The starting design was an 84-residue helical minibinder, modelled against methionyl-tRNA formyltransferase from Actinomycetota. All structures and effects described here were computed from predicted complexes and their interfaces; none was measured.

Target sequence: MSPADQPRRIAFLGSPALAVPVLEALVGHGYEVPLVVTRADKRRGRGGELSPSPVKAAAQRLGLAVTDQVDELLEVGADVGVVVAFGRIIKPHVLTQVPLVNLHFSLLPRWRGAAPVERAILAGDHRTGVCLMDVAQELDTGGVYRRAEVEIGPDETLEELRSRLVALGTALLVDALHEGLGPPEPQVGEPTYAAKVDPAELRLDWARSAVELSRVVRLGRAWTTAAGRRLIVWRSRLGDGALEGPPGTLAGTSVATGQGSLELLEVQPEGRGRQAAEAWRRGARVADGEQLGR

Starting binder sequence: MSLLEQYRSADEERKERLVRLAISIAYAPDDDDSEAWRKVRAAAKKVVENPDDEAAMQNLLEAVEGLPEEDREAILERIEEALR

Predicted starting complex, target first:
């Protein structure tokens, strides 16, 4: 179903924190948001207390109606629904009655799915972007209304890149809503898929190359062990060359890998705060020659 | 007729539509970490990895029955449309 040329009533669908700036921008630019659809509250902590999604919390602060029932979209007379990181299957009868557009953080058809920003970094992509696309029945297959590209910095973290993409995508969305979306263009080319990053993928496997490991560090909360204790690696850089010893061998703040070496810049030992890797080494907790990841 | 029986009697095109639904489940954003959803996503990944394996599809269809009513109805509606 095609969106109206000049939408004024905009439903919003999203759950995670990255979607909140988009919702706030719609309200801030004067659009009426008659309904926010988000995930159900989750139980966490003692006593079974419910925790709202970040989007629900934002909707409540903004005084917006909020639901976890997608079918309520059919009752509010929205001109279009804006979808941002919304993981629930939308029923076919909703798709035929309410036009939905999705803000997706990749250059489609590359990186369809849940983790496009993460997978672009892990793959070593030099460029990525945002697409505003039609929501179709099959995941991230709809035609594209707007796209914008950015370069990925060689040391840019996931947090930094995601922030830039959200800002870019928000501007792209607001401009498109103001201008009118027009017809979408079909996606062209072979898709690739961005599976959610498994927590096990954040463990640094020192047998891998320094280049590959640096990309894992850039995601944030990459970790290893040092003398049997957990160590988060927050920042690193490629070393000048190989180090002696098997993968994982520590010399100063540098670590041997399967190919090249990785210099640790910022770490977080178990039970401590983030600190410079040099400060951690001065604490004399791990000798030169110890193997990390054991 | 059960969903598995409908799947078994479906032609190849309709079976492929169900595999594409499994892709949509396996790779969709994950904002629900319940045990029921974890089972469905794991089963969907097995279908994606083994698209010709009837047992993998059976496991996915069975896992869907464990979802909360709204989510289960959404997926069943997609299955019905794929098999139509």

The binder met a largely loop-built surface with three segments. On its second helix, R20 formed a salt bridge with target E138, S24 lay against L139, and I23 and Y27 rested on Y193. In the following loop, binder P29 sat against target A85, F86, G87 and A114, while D30 and D31 faced a basic patch comprising R39, K42 and K196. The fifth helix ran along target residues 88 to 92, presenting E70 and D71 to R88, E73 to K91, and A74, I75 and R78 to I89. This design served as the first lead.

## Trial 1: E77R

E77R left the predicted interaction essentially unchanged. The glutamate, on the fifth helix, had rested against target P92, whereas the arginine found no lasting partner. The salt bridges from binder E70 and D71 to target R88 also disappeared, suggesting that these contacts were dispensable or easily compensated. The mutation was not kept.

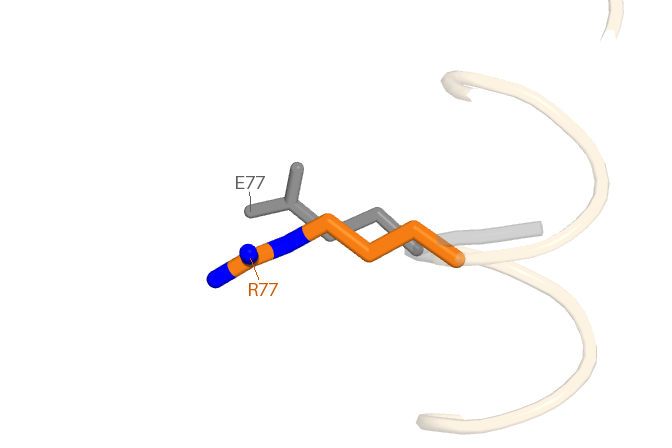
E77R, with the old binder laid onto the new pose and no target residue near enough to draw; in the close-ups, old side chains are gray, new ones orange and target residues blue. Each close-up shows one of several predicted models, with close polar atoms joined by dashes; the discussion ignores those that don't recur across predictions.

## Trial 2: Y27W and A74R

Combining Y27W with A74R produced a large predicted loss. Binder Y27 had lain against target Y193 and A195 and made a backbone hydrogen bond with A114, while A74 had sat against I89 and K91. The variant could not be placed reliably, so its contacts could not be read. Either larger side chain may have crowded its site, and arginine may have been repelled by K91, but the two effects could not be separated.

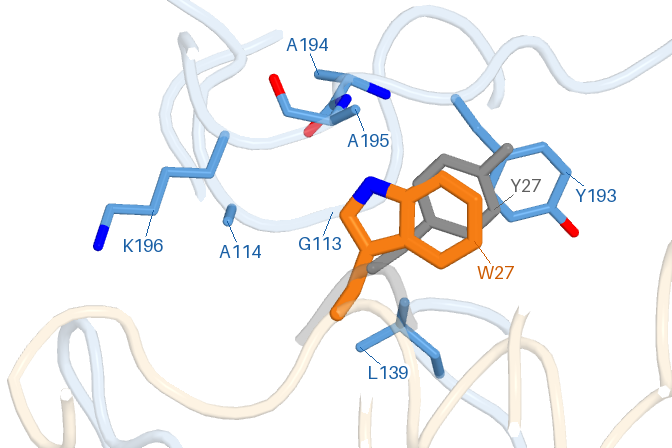
Y27W, with the variant laid onto the earlier design's pose, near target A114, L139, Y193 and A195.

## Trial 3: D31M and E77S

The pair D31M and E77S underperformed in silico. In the binder loop, D31 had hydrogen-bonded to target S15, lain against R39 and made a backbone-mediated hydrogen bond with K42. Methionine merely grazed P16, K42 and A85, and S77 kept only marginal contact with P92. A hydrophobic side chain seemed ill-suited to the polar, basic site around position 31, although the serine may have contributed to the loss.

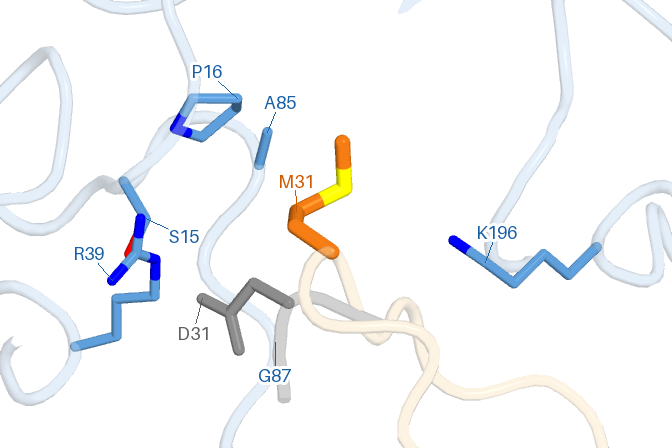
D31M beside target S15, P16, R39 and A85.

## Trial 4: D31N

With D31N alone, the modelled interaction became weaker. Asparagine resembles aspartate in size and shape but has no charge. It lost the contacts with target S15, R39 and K42 and only brushed G87; elsewhere, binder E81 left target P92. So conservative a change suggested that the negative charge helped seat the loop among the target's basic residues.

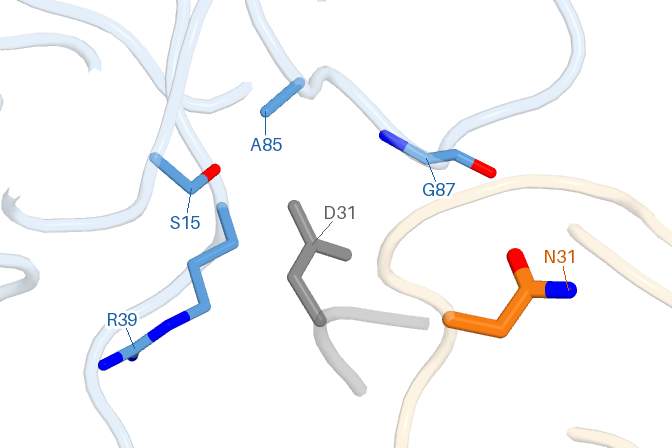
D31N near target S15, R39, A85 and G87.

## Trial 5: Y27V and P29E

A predicted loss followed Y27V and P29E. Valine preserved the backbone hydrogen bond with target A114 and the contacts with Y193 and A195, and also touched G113. Glutamate at binder position 29 stayed against G87 and A114 but lost the proline's contacts with A85 and F86. Removal of the aromatic ring or of the proline's backbone rigidity could have been responsible, and neither mutation was tested alone.

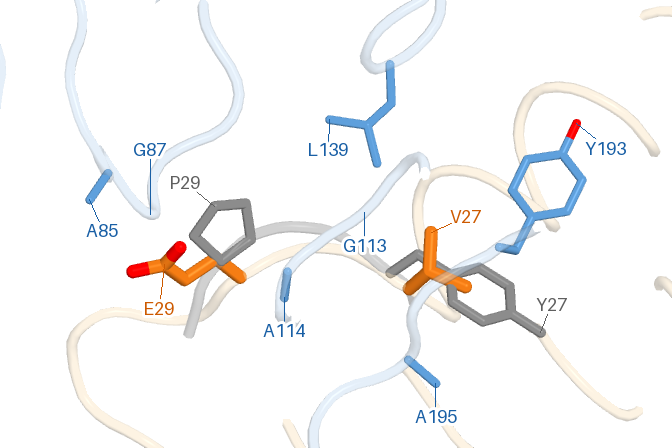
Y27V and P29E with target A85, G87, G113, A114, Y193 and A195.

## Trial 6: D30Q and D31N

D30Q together with D31N weakened the modelled interaction. Binder D30 had formed a salt bridge with target K196, which neutral glutamine hardly reached. This time N31 retained the hydrogen bonds with S15 and K42, though not the contact with R39. Since D31N was unfavorable by itself, the cost of losing the K196 salt bridge remained uncertain.

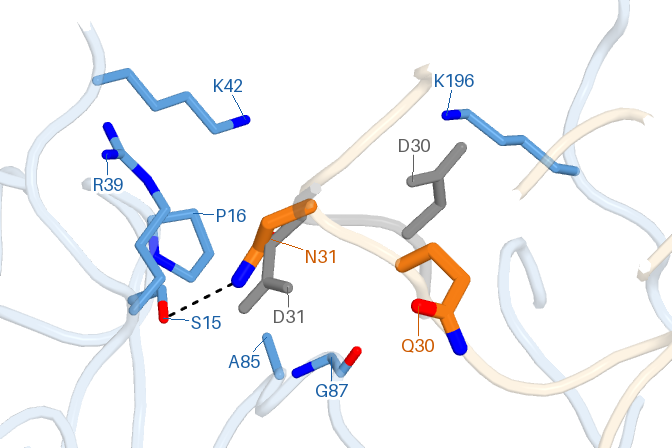
D30Q and D31N facing target S15, R39, K42 and K196.

## Trial 7: D31S

The D31S variant underperformed the current lead in silico. Serine can form hydrogen bonds, but it is shorter than aspartate and uncharged. It lost the bond to target S15 and made only glancing contact with R39, K42, G87 and R88. Polarity alone was apparently insufficient at this loop position.

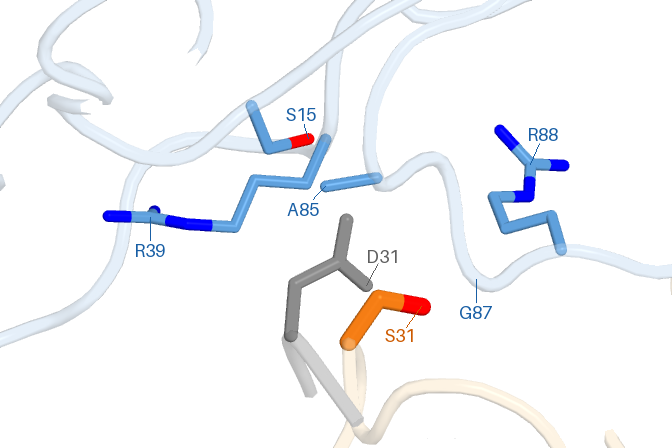
D31S near target S15, R39, G87 and R88.

## Trial 8: D32E

D32E brought neither a predicted gain nor a loss. The longer side chain turned a faint contact between this loop position and target K42 into a salt bridge. However, binder E70 and D71 lost their salt bridges with target R88, and A74 left I89. These changes may have offset one another, and the mutation was not retained.

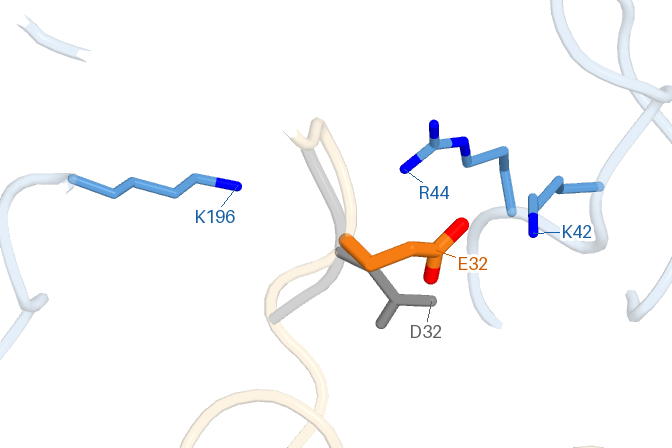
D32E, with the old binder laid onto the new pose, near target K42, R44 and K196.

## Trial 9: I75S

In silico, I75S performed about as well as the current lead. The isoleucine, on the fifth helix, had lain against target I89, whereas serine made no persistent contact. The pose shifted: binder R38 reached target P199, while the R88 salt bridges and the hydrogen bond from binder S24 to the L139 backbone were lost. The rearrangement may have masked the value of the hydrophobic contact. The lead stayed as it was.

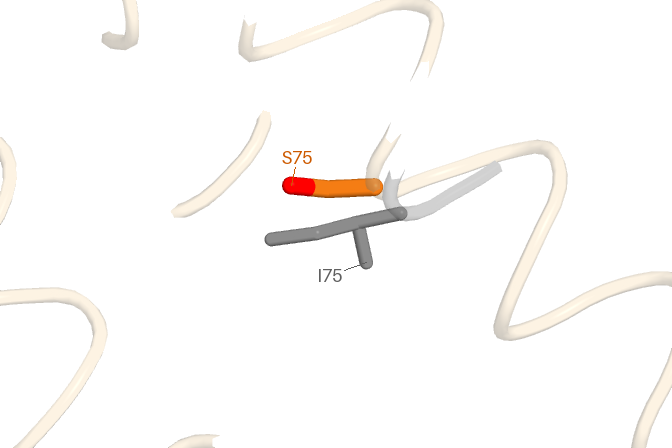
I75S, with the old binder laid onto the new pose and no target residue within drawing range.

## Trial 10: D31G

Introducing D31G gave a predicted loss. The aspartate's contacts with target S15, R39 and K42 could not be compared with new ones, because no dependable binding pose emerged. Glycine removes the charged side chain and makes a loop more flexible, both of which could have loosened this part of the interface.

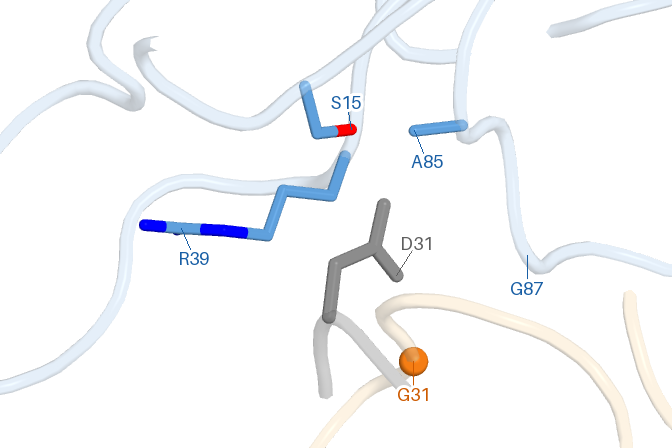
D31G with target S15, R39, A85 and G87.

## Trial 11: R78H

R78H produced a large predicted gain. On the fifth helix, arginine had contacted target I89, P92 and Q137 and hydrogen-bonded to the Q137 backbone. Histidine remained against P92 and Q137 but bonded to the backbone of I90. Its compact ring plausibly fitted this site with less loss of mobility, and being mostly neutral it would bring less positive charge near target K91. The new bond was unlikely to be the whole explanation, since arginine had also reached the I90 backbone in trials 5 and 7. This variant became the current lead.

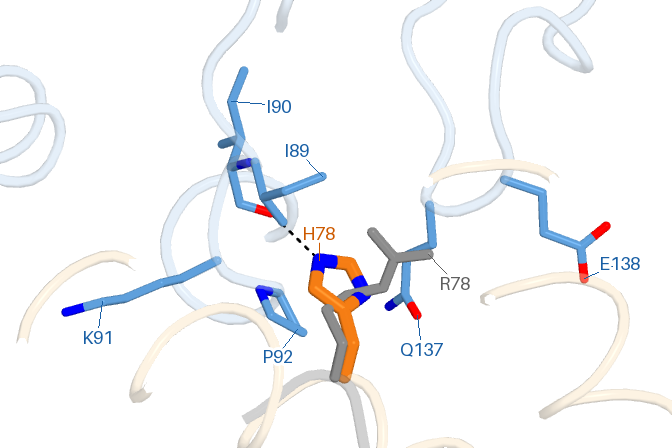
R78H among target I89, I90, P92 and Q137.

## Trial 12: S24L and Y27F

Adding S24L and Y27F made the modelled interaction stronger. Leucine gave up the serine's hydrogen bond to the target L139 backbone but stayed against that residue. Phenylalanine preserved the tyrosine's contacts with A114, Y193 and A195 and also reached L139, as did binder I23. The second helix thus offered L139 a more hydrophobic face, a likely source of the gain, although neither mutation could be credited individually. Both were carried forward.

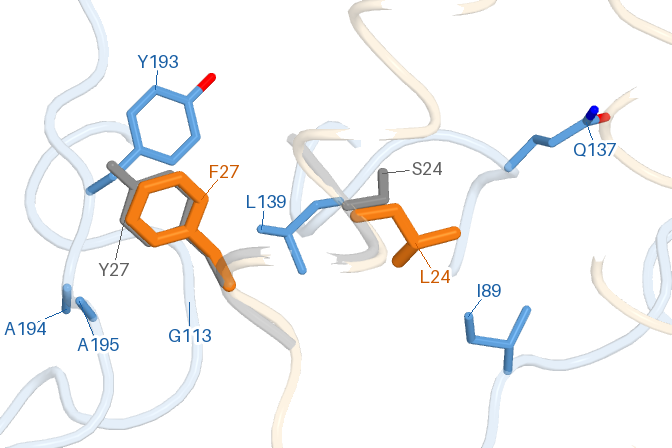
S24L and Y27F around target L139, Y193 and A195.

## Trial 13: D31N and E81L

D31N with E81L resulted in a predicted loss. Here N31 kept the aspartate's contacts with target S15, R39 and K42 and added hydrogen bonds involving the F86 and G87 backbones. On the fifth helix, L81 touched P92 as glutamate had, while binder H78 lost contact with target Q137. The richer hydrogen bonding did not predict the outcome, which was again consistent with a need for charge at position 31, although E81L may have shared responsibility.

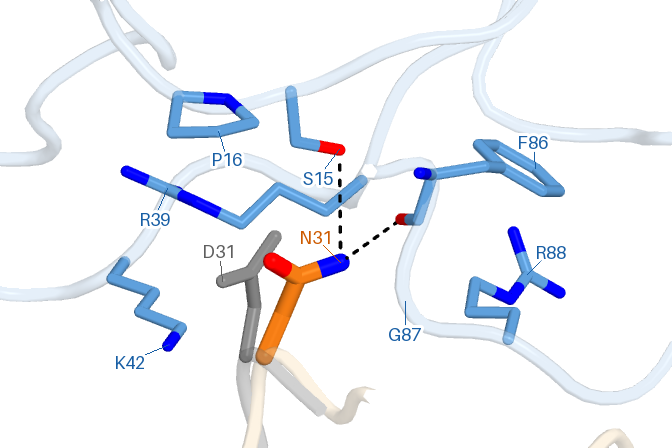
D31N with target S15, R39, K42, F86 and G87.

## Trial 14: A26Y and K39A

The variant carrying A26Y and K39A outperformed the current lead in silico. On the second helix, alanine had made no regular contact, and tyrosine only skimmed target A195. Binder position 39, on the third helix, had no stable target partner before or after, and I23 lost contact with target L139. The contacts did not explain the gain, although removing a lysine might have suited the basic target surface. Both mutations entered the lead.

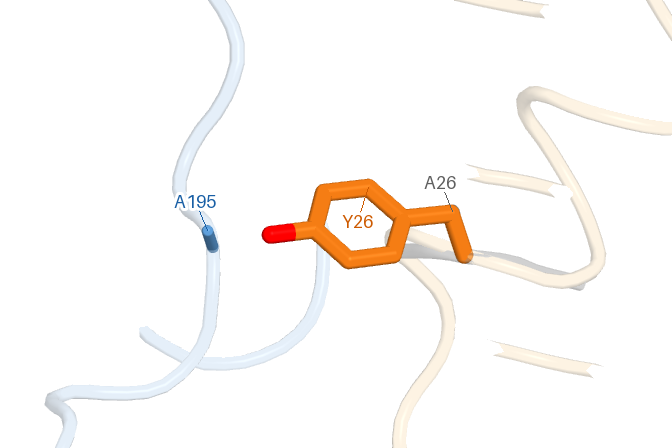
A26Y beside target A195.

## Trial 15: Q58R

Q58R made no appreciable difference to the modelled interaction. Neither glutamine nor arginine at this position on the binder's fourth helix engaged the target consistently, which probably explained the tolerance. The mutation was not adopted.

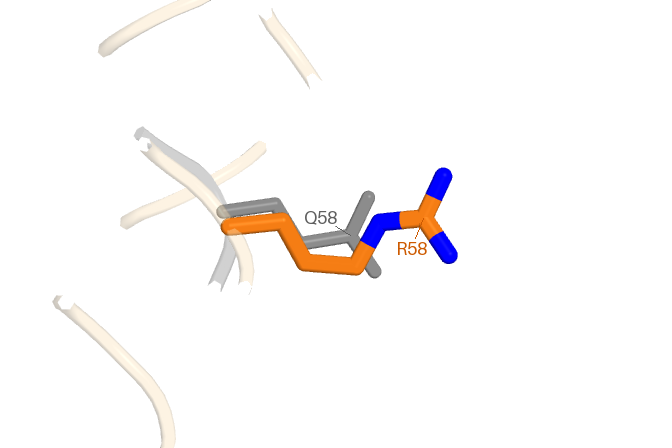
Q58R, with no target residue close enough to be shown.

## The final design and the target's preferences

The best design came from trial 14 and carried S24L, A26Y, Y27F, K39A and R78H. It showed a large predicted gain over the start, with a confidently modelled interface.

Final binder sequence: MSLLEQYRSADEERKERLVRLAILIYFAPDDDDSEAWRAVRAAAKKVVENPDDEAAMQNLLEAVEGLPEEDREAILEHIEEALR

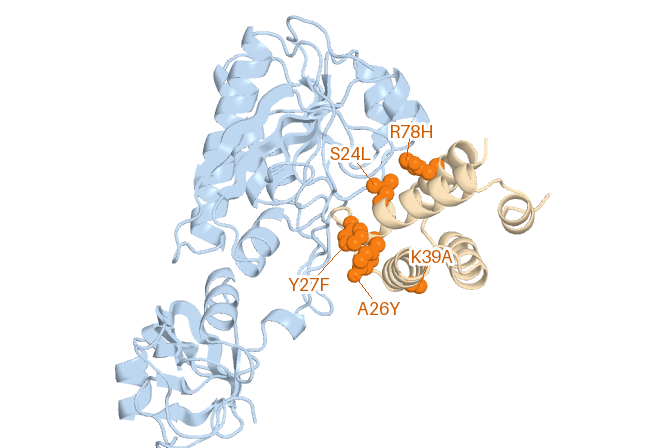
The final complex, with the target in pale blue, the binder in pale orange and side chains differing from the start as orange spheres.

The predictions favored three features in the binder. The first was a hydrophobic face on the second helix, with I23, L24 and F27 covering target L139 and Y193, flanked by the R20 salt bridge to E138. The second was an acidic loop, with D30 paired to target K196 and, most clearly, D31 beside S15, R39 and K42. The third was histidine at position 78, bonded to the target I90 backbone and set against I89, P92 and Q137.

Binder positions 32, 58, 75 and 77 tolerated the single substitutions tried, and the salt bridges to target R88 could be lost without a net predicted penalty. The predictions argued against replacing D31, even with asparagine, and against combining Y27W with A74R or Y27V with P29E.